# Antibody Fv variants against an Echinicola HPt domain-containing protein

This mostly helical site on an HPt domain-containing protein from Echinicola mixes leucine, methionine and aromatic side chains with charged and polar groups. A binder has to cover the nonpolar surface without stranding those groups away from water or a partner. Here the binder is an antibody Fv. Its structures and the effects of all edits are computed, not measured.

Target sequence, possibly one domain of the protein: MYELINKDVIFQFLGDDPELIRPMLEMVMNNNLTELDELDSLFDEGNYEEVRIKVHKAKSAMGYVGASSTKKMLQEIEKDVPNIYPQNITALKADIEIIKREISDFLGTLS

Starting Fv: VH: QVQLVQSGAEVKKPGASVKVSCKAFGYTFTSHEIHWVRQAPGQGLEWVGWINPNSGRTNYAQKFQGRVTMTRDTSISTAYMELSRLRSDDTAVYYCARLKQHFRTGTIWGQGTMVTVSS VL: DIQMTQSPSSVSASVGDRVTIACRASELVSLFLNWYQQRPGKAPQLLIYAASRLQSGVPSRFSGSGSGTDFTLTINSLQPEDFATYYCQQTFDEPQTFGGGTKLEIK

This is the structural model for those sequences.
């Protein structure tokens, strides 16, 4: 049982074929979640548009892995980066670390 | 047989609104999103948005935000798309489509509804 | 928004020919890439989903390939019923977007 991701949602969107599931989950880990590591520096520079773009992409990815609470947090940040990002960044970073671990664990179960 | 049946063609003047219906047959209406896609004469396909028939939640392409409203009536398994403040470049065939969840793929399409906006 | 660039915009070919249609996404879409066939006056019909998976009932002369941002629809040994317009679509991100279409005409 995973805390943040939901394997039933993953199977709903991607089916049960590891050859279809693995590329998506690897993209989430290697691209979508990795880009979120840049958010603090972008925000500190006042580059709210780039924060919004990266958050928007990650939001889509979170939907496909069933991370509904994290998706909702990203939706709120996307609406008003200057005001909402500071309120949520600590929780978002915690979620990202858990999700990375859970995706790695799930990938390990696919053989 | 799984099928989506749409309302008939409409002719409207600029500034008016149109409401297109999409009735589902042969499956549990609330189990799949209904997407709306339009196609202007001689042009390509353009996504308008979707509705989740179970929750009523919607998402619209930014181009249509503020002018489009998608609703549904689960008692008659029917989805609706209403487009307001019509202008001539809204002339198009409007399709509803049911997506299978795997890769959000449109596998069942309605027959299309021609909406003509002319003065 | 993810832009889908489709090429060529039209192609003229003969029955029996092999045709290749390209689709490029402006951002990564993983396997969320579909191909549709549309005959004049008809709704689109799904050919390929997940970039390479053939929809049930679609002839095996259709195939899809690609990953990341670059995708290809191939039609081997064209038949008279294949003369139509073909669209790619990404469904990874919203708004979902289509390529501009490729009209396949009989020579």

H: and L: mark the binder's heavy and light chains, and residues without a prefix belong to the target. Numbering is sequential along each chain. Each round edits the reference, which is the best design so far and initially the starting Fv.

Round 1. L:Glu27Gln/L:Phe92Met is expected to be a much weaker binder. In the reference, L:Glu27 forms a salt bridge with Lys57, and L:Phe92 in CDR-L3 lies against Met24, Met27, Ser60 and Tyr64. The variant cannot be placed reliably on the target. Losing the charge, the ring or both could be responsible.

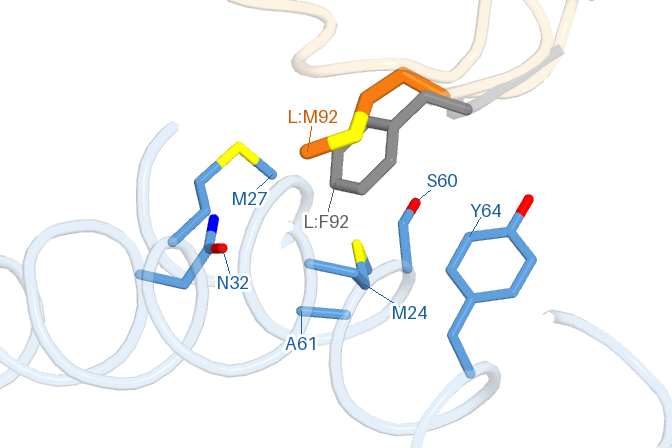
L:Phe92Met overlaid on the reference pose near Met24, Met27 and Tyr64, with the old side chain gray, the new one orange and target residues blue. Throughout, dashed lines are the polar contacts of just the one model drawn; the discussion ignores those that don't recur across predictions.

Round 2. L:Phe92Gln alone also gives a much weaker predicted binder, with no dependable binding geometry. A flexible, polar amide is probably a poor substitute for a flat ring among Met24, Met27 and Tyr64.

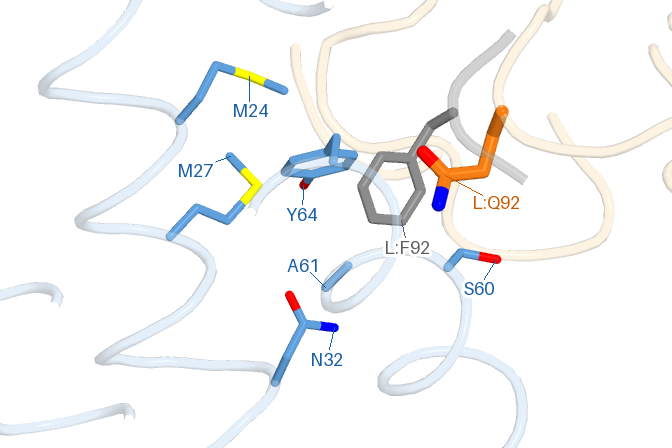
L:Phe92Gln with Met24, Met27, Ser60 and Tyr64.

Round 3. With H:Phe103Asn/L:Leu28Phe/L:Phe32Pro, the Fv is expected to bind far more weakly. In the reference, H:Phe103 in CDR-H3 covers Leu14 and Leu20. In CDR-L1, L:Leu28 meets Met27 and Asn31, while L:Phe32 touches Leu14, Met24 and Tyr64. Removing both existing rings plausibly strips away nonpolar packing, but the variant's placement is uncertain and no single edit can be blamed.

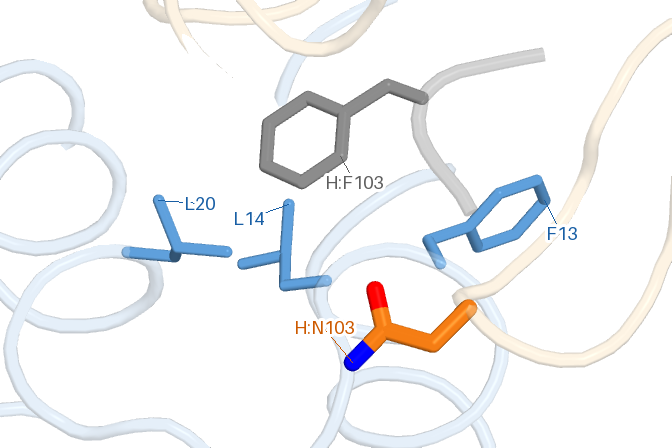
H:Phe103Asn overlaid on the reference pose beside Phe13, Leu14 and Leu20.

Round 4. A much weaker binder is expected from L:Arg53Trp. This CDR-L2 arginine pairs with Asp17 in a target loop and rests against Leu20. The variant has no convincing docked arrangement, perhaps because tryptophan brings rigid bulk and no positive charge to complement the aspartate.

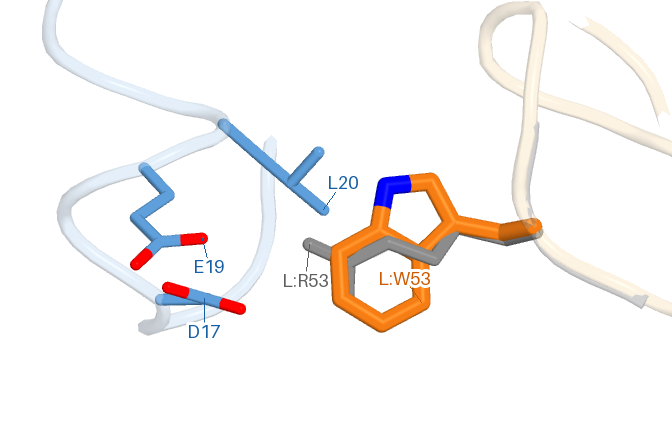
L:Arg53Trp overlaid on the reference pose near Asp17, Glu19 and Leu20.

Round 5. H:Arg57Glu/L:Phe92Trp is expected to be a stronger binder and becomes the reference. L:Trp92 keeps the packing against Met24, Met27 and Tyr64 and the backbone hydrogen bond to Tyr64, and it reaches Ala61 instead of Ser60. L:Phe32 loses touch with Met24. In CDR-H2, neither H:Arg57 nor H:Glu57 has a lasting target contact. The gain could come from the larger ring or the charge reversal.

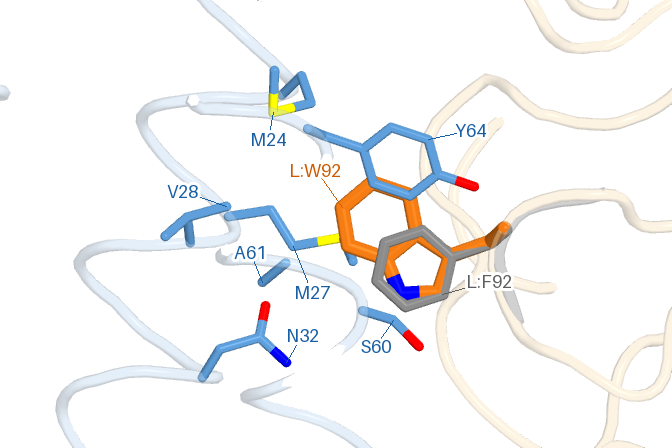
L:Phe92Trp among Met24, Met27, Ser60, Ala61 and Tyr64.

Round 6. Predicted binding falls sharply with H:Phe103Glu/L:Ser30Asn/L:Phe32Asn. Polar groups replace the rings that cover Leu14, Leu20 and Tyr64, and the side chain next to Met27 grows. No reliable complex emerges, so lost packing and crowding both remain possible causes.

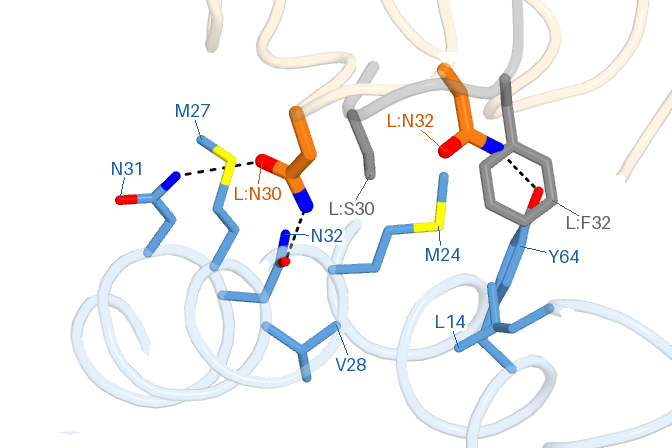
L:Ser30Asn/L:Phe32Asn with Leu14, Met24, Met27 and Tyr64.

Round 7. L:Leu28Ser/L:Ser30Gly/L:Trp92Tyr is expected to bind about as well as the reference, which stays. L:Ser28 gives up Asn31 and only grazes Met27, and L:Gly30 makes little contact. L:Tyr92 loses Ala61 but keeps the other packing and adds a hydrogen bond to Asn32. Meanwhile H:Phe103, L:Leu31 and L:Phe32 gain contact with Met24. Gains and losses may be cancelling.

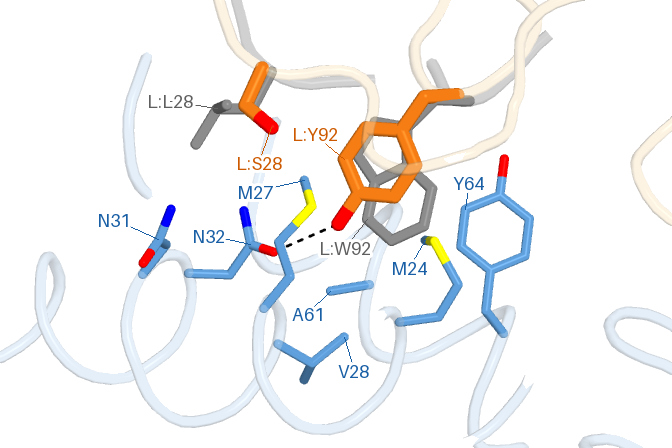
L:Trp92Tyr/L:Leu28Ser with Met24, Met27, Asn31, Asn32 and Tyr64.

Round 8. On its own, L:Leu28Ser is expected to be a much weaker binder. Serine seems too short to replace leucine against Met27 and Asn31. CDR-H3 contacts shift as well, with H:His102 gaining Gly15 and H:Gln101 losing Phe13. The result implies that one or both companion edits in round 7 offset a real cost.

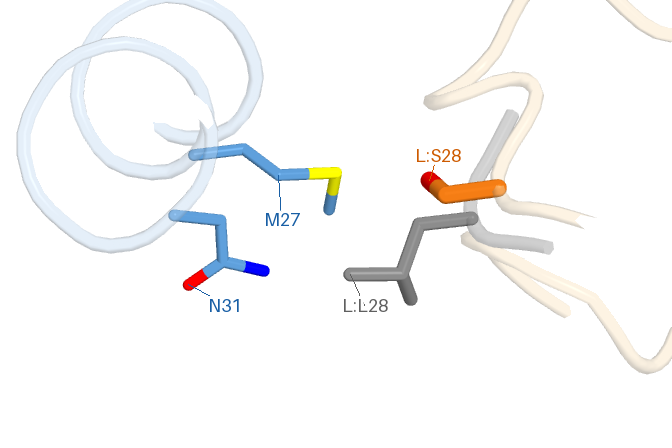
L:Leu28Ser beside Met27 and Asn31.

Round 9. L:Arg53Lys yields a weaker predicted binder. Lysine keeps the positive charge and the contact with Leu20, but the salt bridge to Asp17 disappears and some CDR-H3 contacts rearrange. Together with round 4, this suggests that arginine's reach and forked hydrogen-bonding head matter beyond its charge.

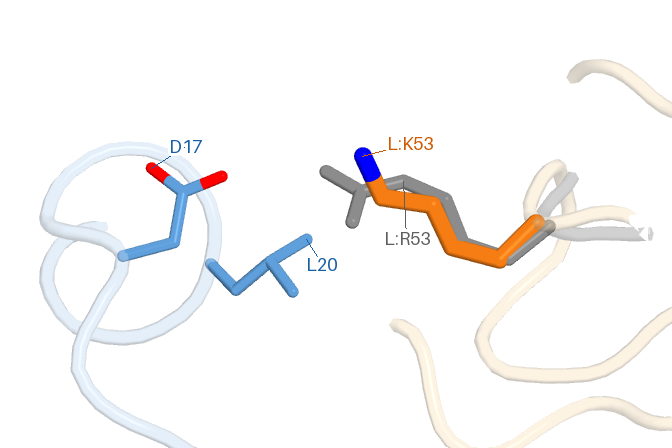
L:Arg53Lys with Asp17 and Leu20.

Round 10. For H:His102Thr/L:Phe32Met/L:Thr91Ser, the expectation is a weaker binder. H:His102 hydrogen-bonds to the backbone of Gln12 and Leu14, whereas H:Thr102 simply leans on Phe13, and its neighbours H:Gln101 and H:Arg104 lose packing. L:Met32 keeps Tyr64 but trades Leu14 for Met24. L:Ser91 preserves the backbone hydrogen bond to Tyr64. A looser hold on Gln12 through Leu14 may explain the combined result.

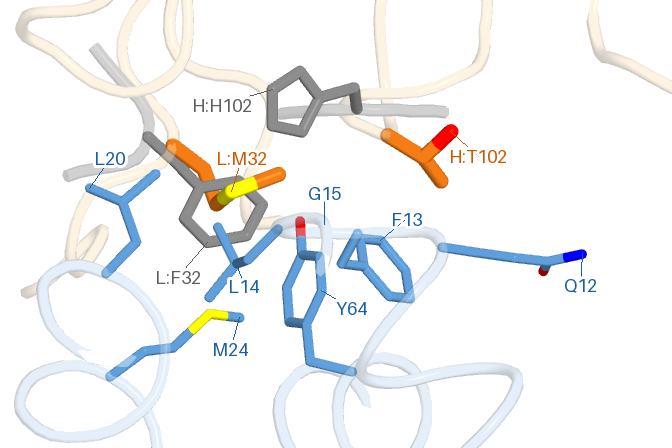
H:His102Thr/L:Phe32Met with Gln12, Phe13, Leu14, Met24 and Tyr64.

Round 11. H:His102Asn leaves expected binding essentially unchanged and is not kept. Asparagine sits against Gln12 and Phe13 without histidine's hydrogen bonds, and H:Gln101 and H:Arg104 again lose packing. The light chain gains contacts with Leu20, Pro23 and Met24, which may compensate. Histidine's bonds thus appear dispensable.

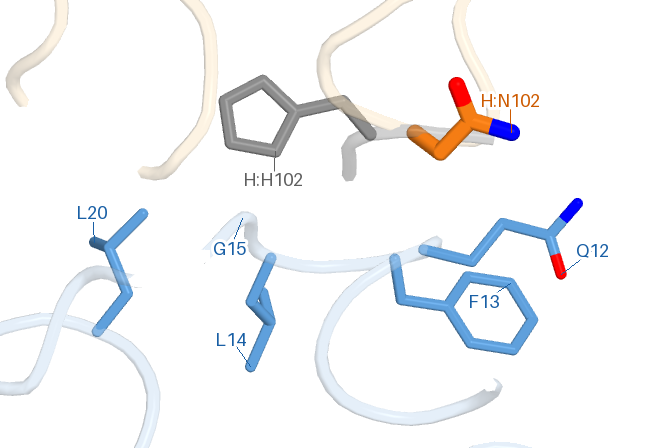
H:His102Asn near Gln12, Phe13, Leu14 and Gly15.

Round 12. L:Ser30Arg is expected to make the Fv a far weaker binder. The small serine lies against Met27, and with arginine the Fv has no well-defined position on the target. A long, charged side chain probably cannot be accommodated so close to this nonpolar surface.

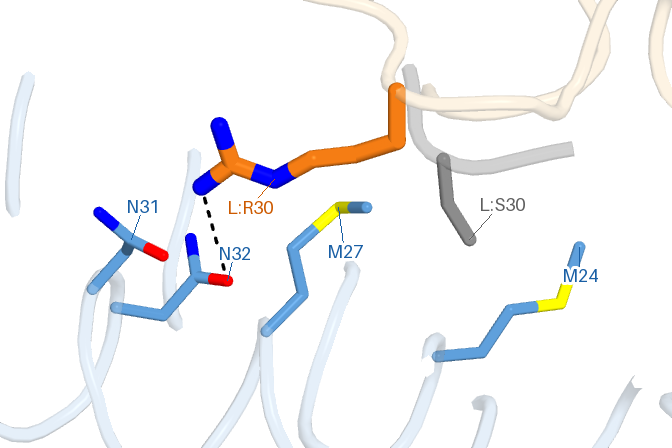
L:Ser30Arg with Met24, Met27, Asn31 and Asn32.

Round 13. L:Ser30Gly is expected to be a much stronger binder and becomes the reference. Glycine itself only brushes Met24 and Met27, but L:Leu31 and L:Phe32 now pack against Met24, as they do in round 7. Removing the side chain may let CDR-L1 settle closer or adopt a better backbone shape, so that the benefit comes through its neighbours.

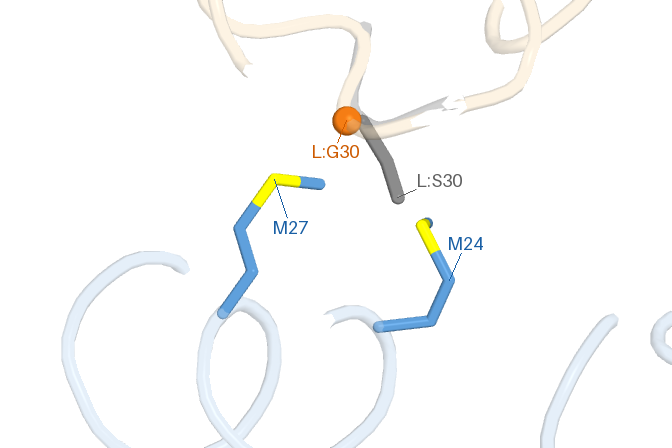
L:Ser30Gly beside Met24 and Met27.

Round 14. No clear change in binding is predicted for H:His102Thr/H:Gly106Leu/L:Leu28Ser, and the reference stands. H:Thr102 bonds to the backbone of Gln12 instead of Phe13 and leaves Leu14, while H:Arg104 loses its hydrogen bond to Tyr64. Neither H:Gly106 nor H:Leu106 steadily engages the target. L:Ser28 again scarcely reaches Met27, and the contacts do not explain why it is tolerated here. L:Gly30, also present in round 7, may cushion the loss.

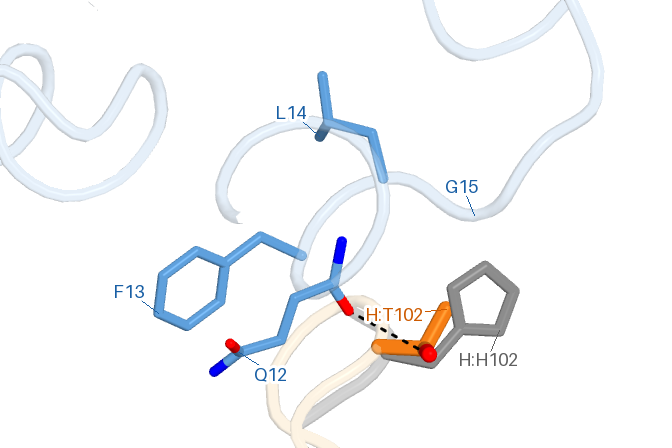
H:His102Thr with Gln12, Phe13, Leu14 and Gly15.

Round 15. H:Arg104Trp/L:Phe32Tyr/L:Asp93Ile is expected to be a much weaker binder. H:Trp104 loses arginine's hold on Phe13 and Tyr64, and L:Tyr32 retains only Met24. L:Ile93 touches Lys57 but cannot make aspartate's hydrogen bond to Ser60. The backbone bond between H:Phe103 and Phe13 also goes. The damage is too widespread to assign to one edit.

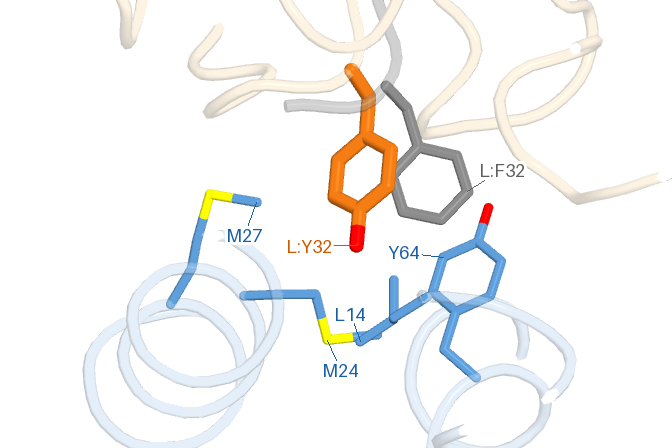
L:Phe32Tyr with Leu14, Met24, Met27 and Tyr64.

Round 16. L:Phe32Arg/L:Ala50Val brings a large drop in predicted binding. L:Arg32 keeps Met24 and Tyr64 and hydrogen-bonds to the latter, but loses Leu14. L:Val50 gains Leu20, while H:His102 loses its bond to Phe13 and its packing on Leu14. Placing a charge in a nonpolar patch may outweigh the new contacts, although the valine's effect is not isolated.

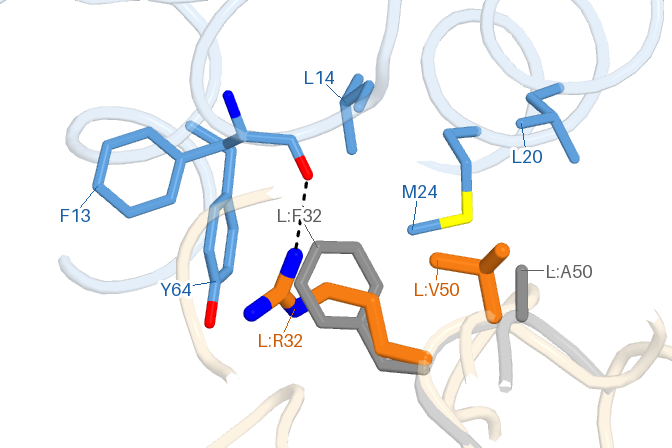
L:Phe32Arg/L:Ala50Val with Leu14, Leu20, Met24 and Tyr64.

Round 17. With H:His102Met/L:Trp92Phe/L:Gln96Phe, a stronger binder is expected, and the edits are kept. H:Met102 holds Leu14 without a hydrogen bond. L:Phe92 retains Met27 and Tyr64 but gives up Met24 and Ala61, and L:Phe96 just reaches Tyr64, where glutamine has no lasting contact. New hydrogen bonds link H:Glu57 to Gln75 and H:Gln101 to Tyr64, which H:Arg104 releases, and H:Phe103 adds packing on Phe13. The gain may lie in this collective rearrangement.

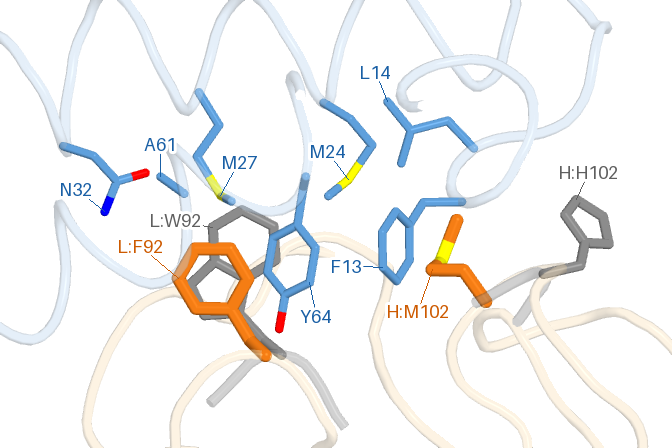
L:Trp92Phe/H:His102Met with Phe13, Leu14, Met24, Met27 and Tyr64.

The round 17 design is the best overall. It has a confidently modelled interface and is expected to be a much stronger binder than the start, from which it differs by H:Arg57Glu/H:His102Met/L:Ser30Gly/L:Gln96Phe.

Final Fv: VH: QVQLVQSGAEVKKPGASVKVSCKAFGYTFTSHEIHWVRQAPGQGLEWVGWINPNSGETNYAQKFQGRVTMTRDTSISTAYMELSRLRSDDTAVYYCARLKQMFRTGTIWGQGTMVTVSS VL: DIQMTQSPSSVSASVGDRVTIACRASELVGLFLNWYQQRPGKAPQLLIYAASRLQSGVPSRFSGSGSGTDFTLTINSLQPEDFATYYCQQTFDEPFTFGGGTKLEIK

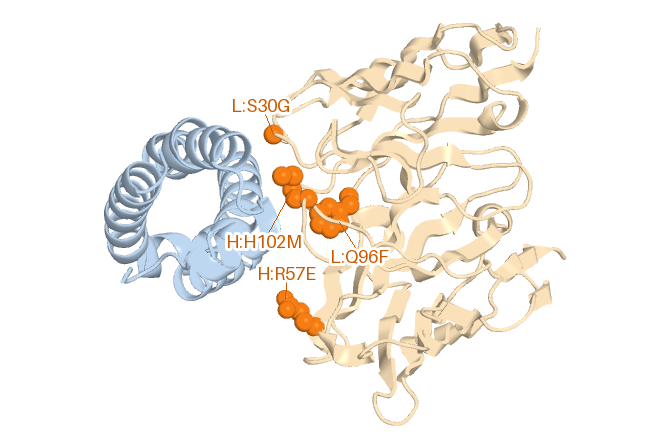
The whole final complex, with the target pale blue, the binder pale orange and side chains that differ from the start as orange spheres.

The predictions favor a nonpolar, largely aromatic cover over Leu14, Leu20, Met24, Met27 and Tyr64. The position of L:Phe92 appears to need a ring: phenylalanine, tryptophan and tyrosine all occur in competitive designs, while glutamine is strongly disfavored. L:Phe32 and H:Phe103 are best retained, though their replacements come only in combinations. In CDR-L1, L:Gly30 gives the clearest single gain, and L:Leu28 supplies packing that matters at least when L:Ser30 is present.

Around this patch, the favored designs pair L:Arg53 with Asp17, L:Glu27 with Lys57 and L:Asp93 with Ser60. Of these, only the arginine is tested alone, and even lysine falls short of it. The position of H:Met102 is more permissive, also accepting histidine or asparagine. The predictions argue against a long, charged residue in place of L:Gly30, against polar or charged replacements for the central rings, and against giving up the salt bridge to Asp17.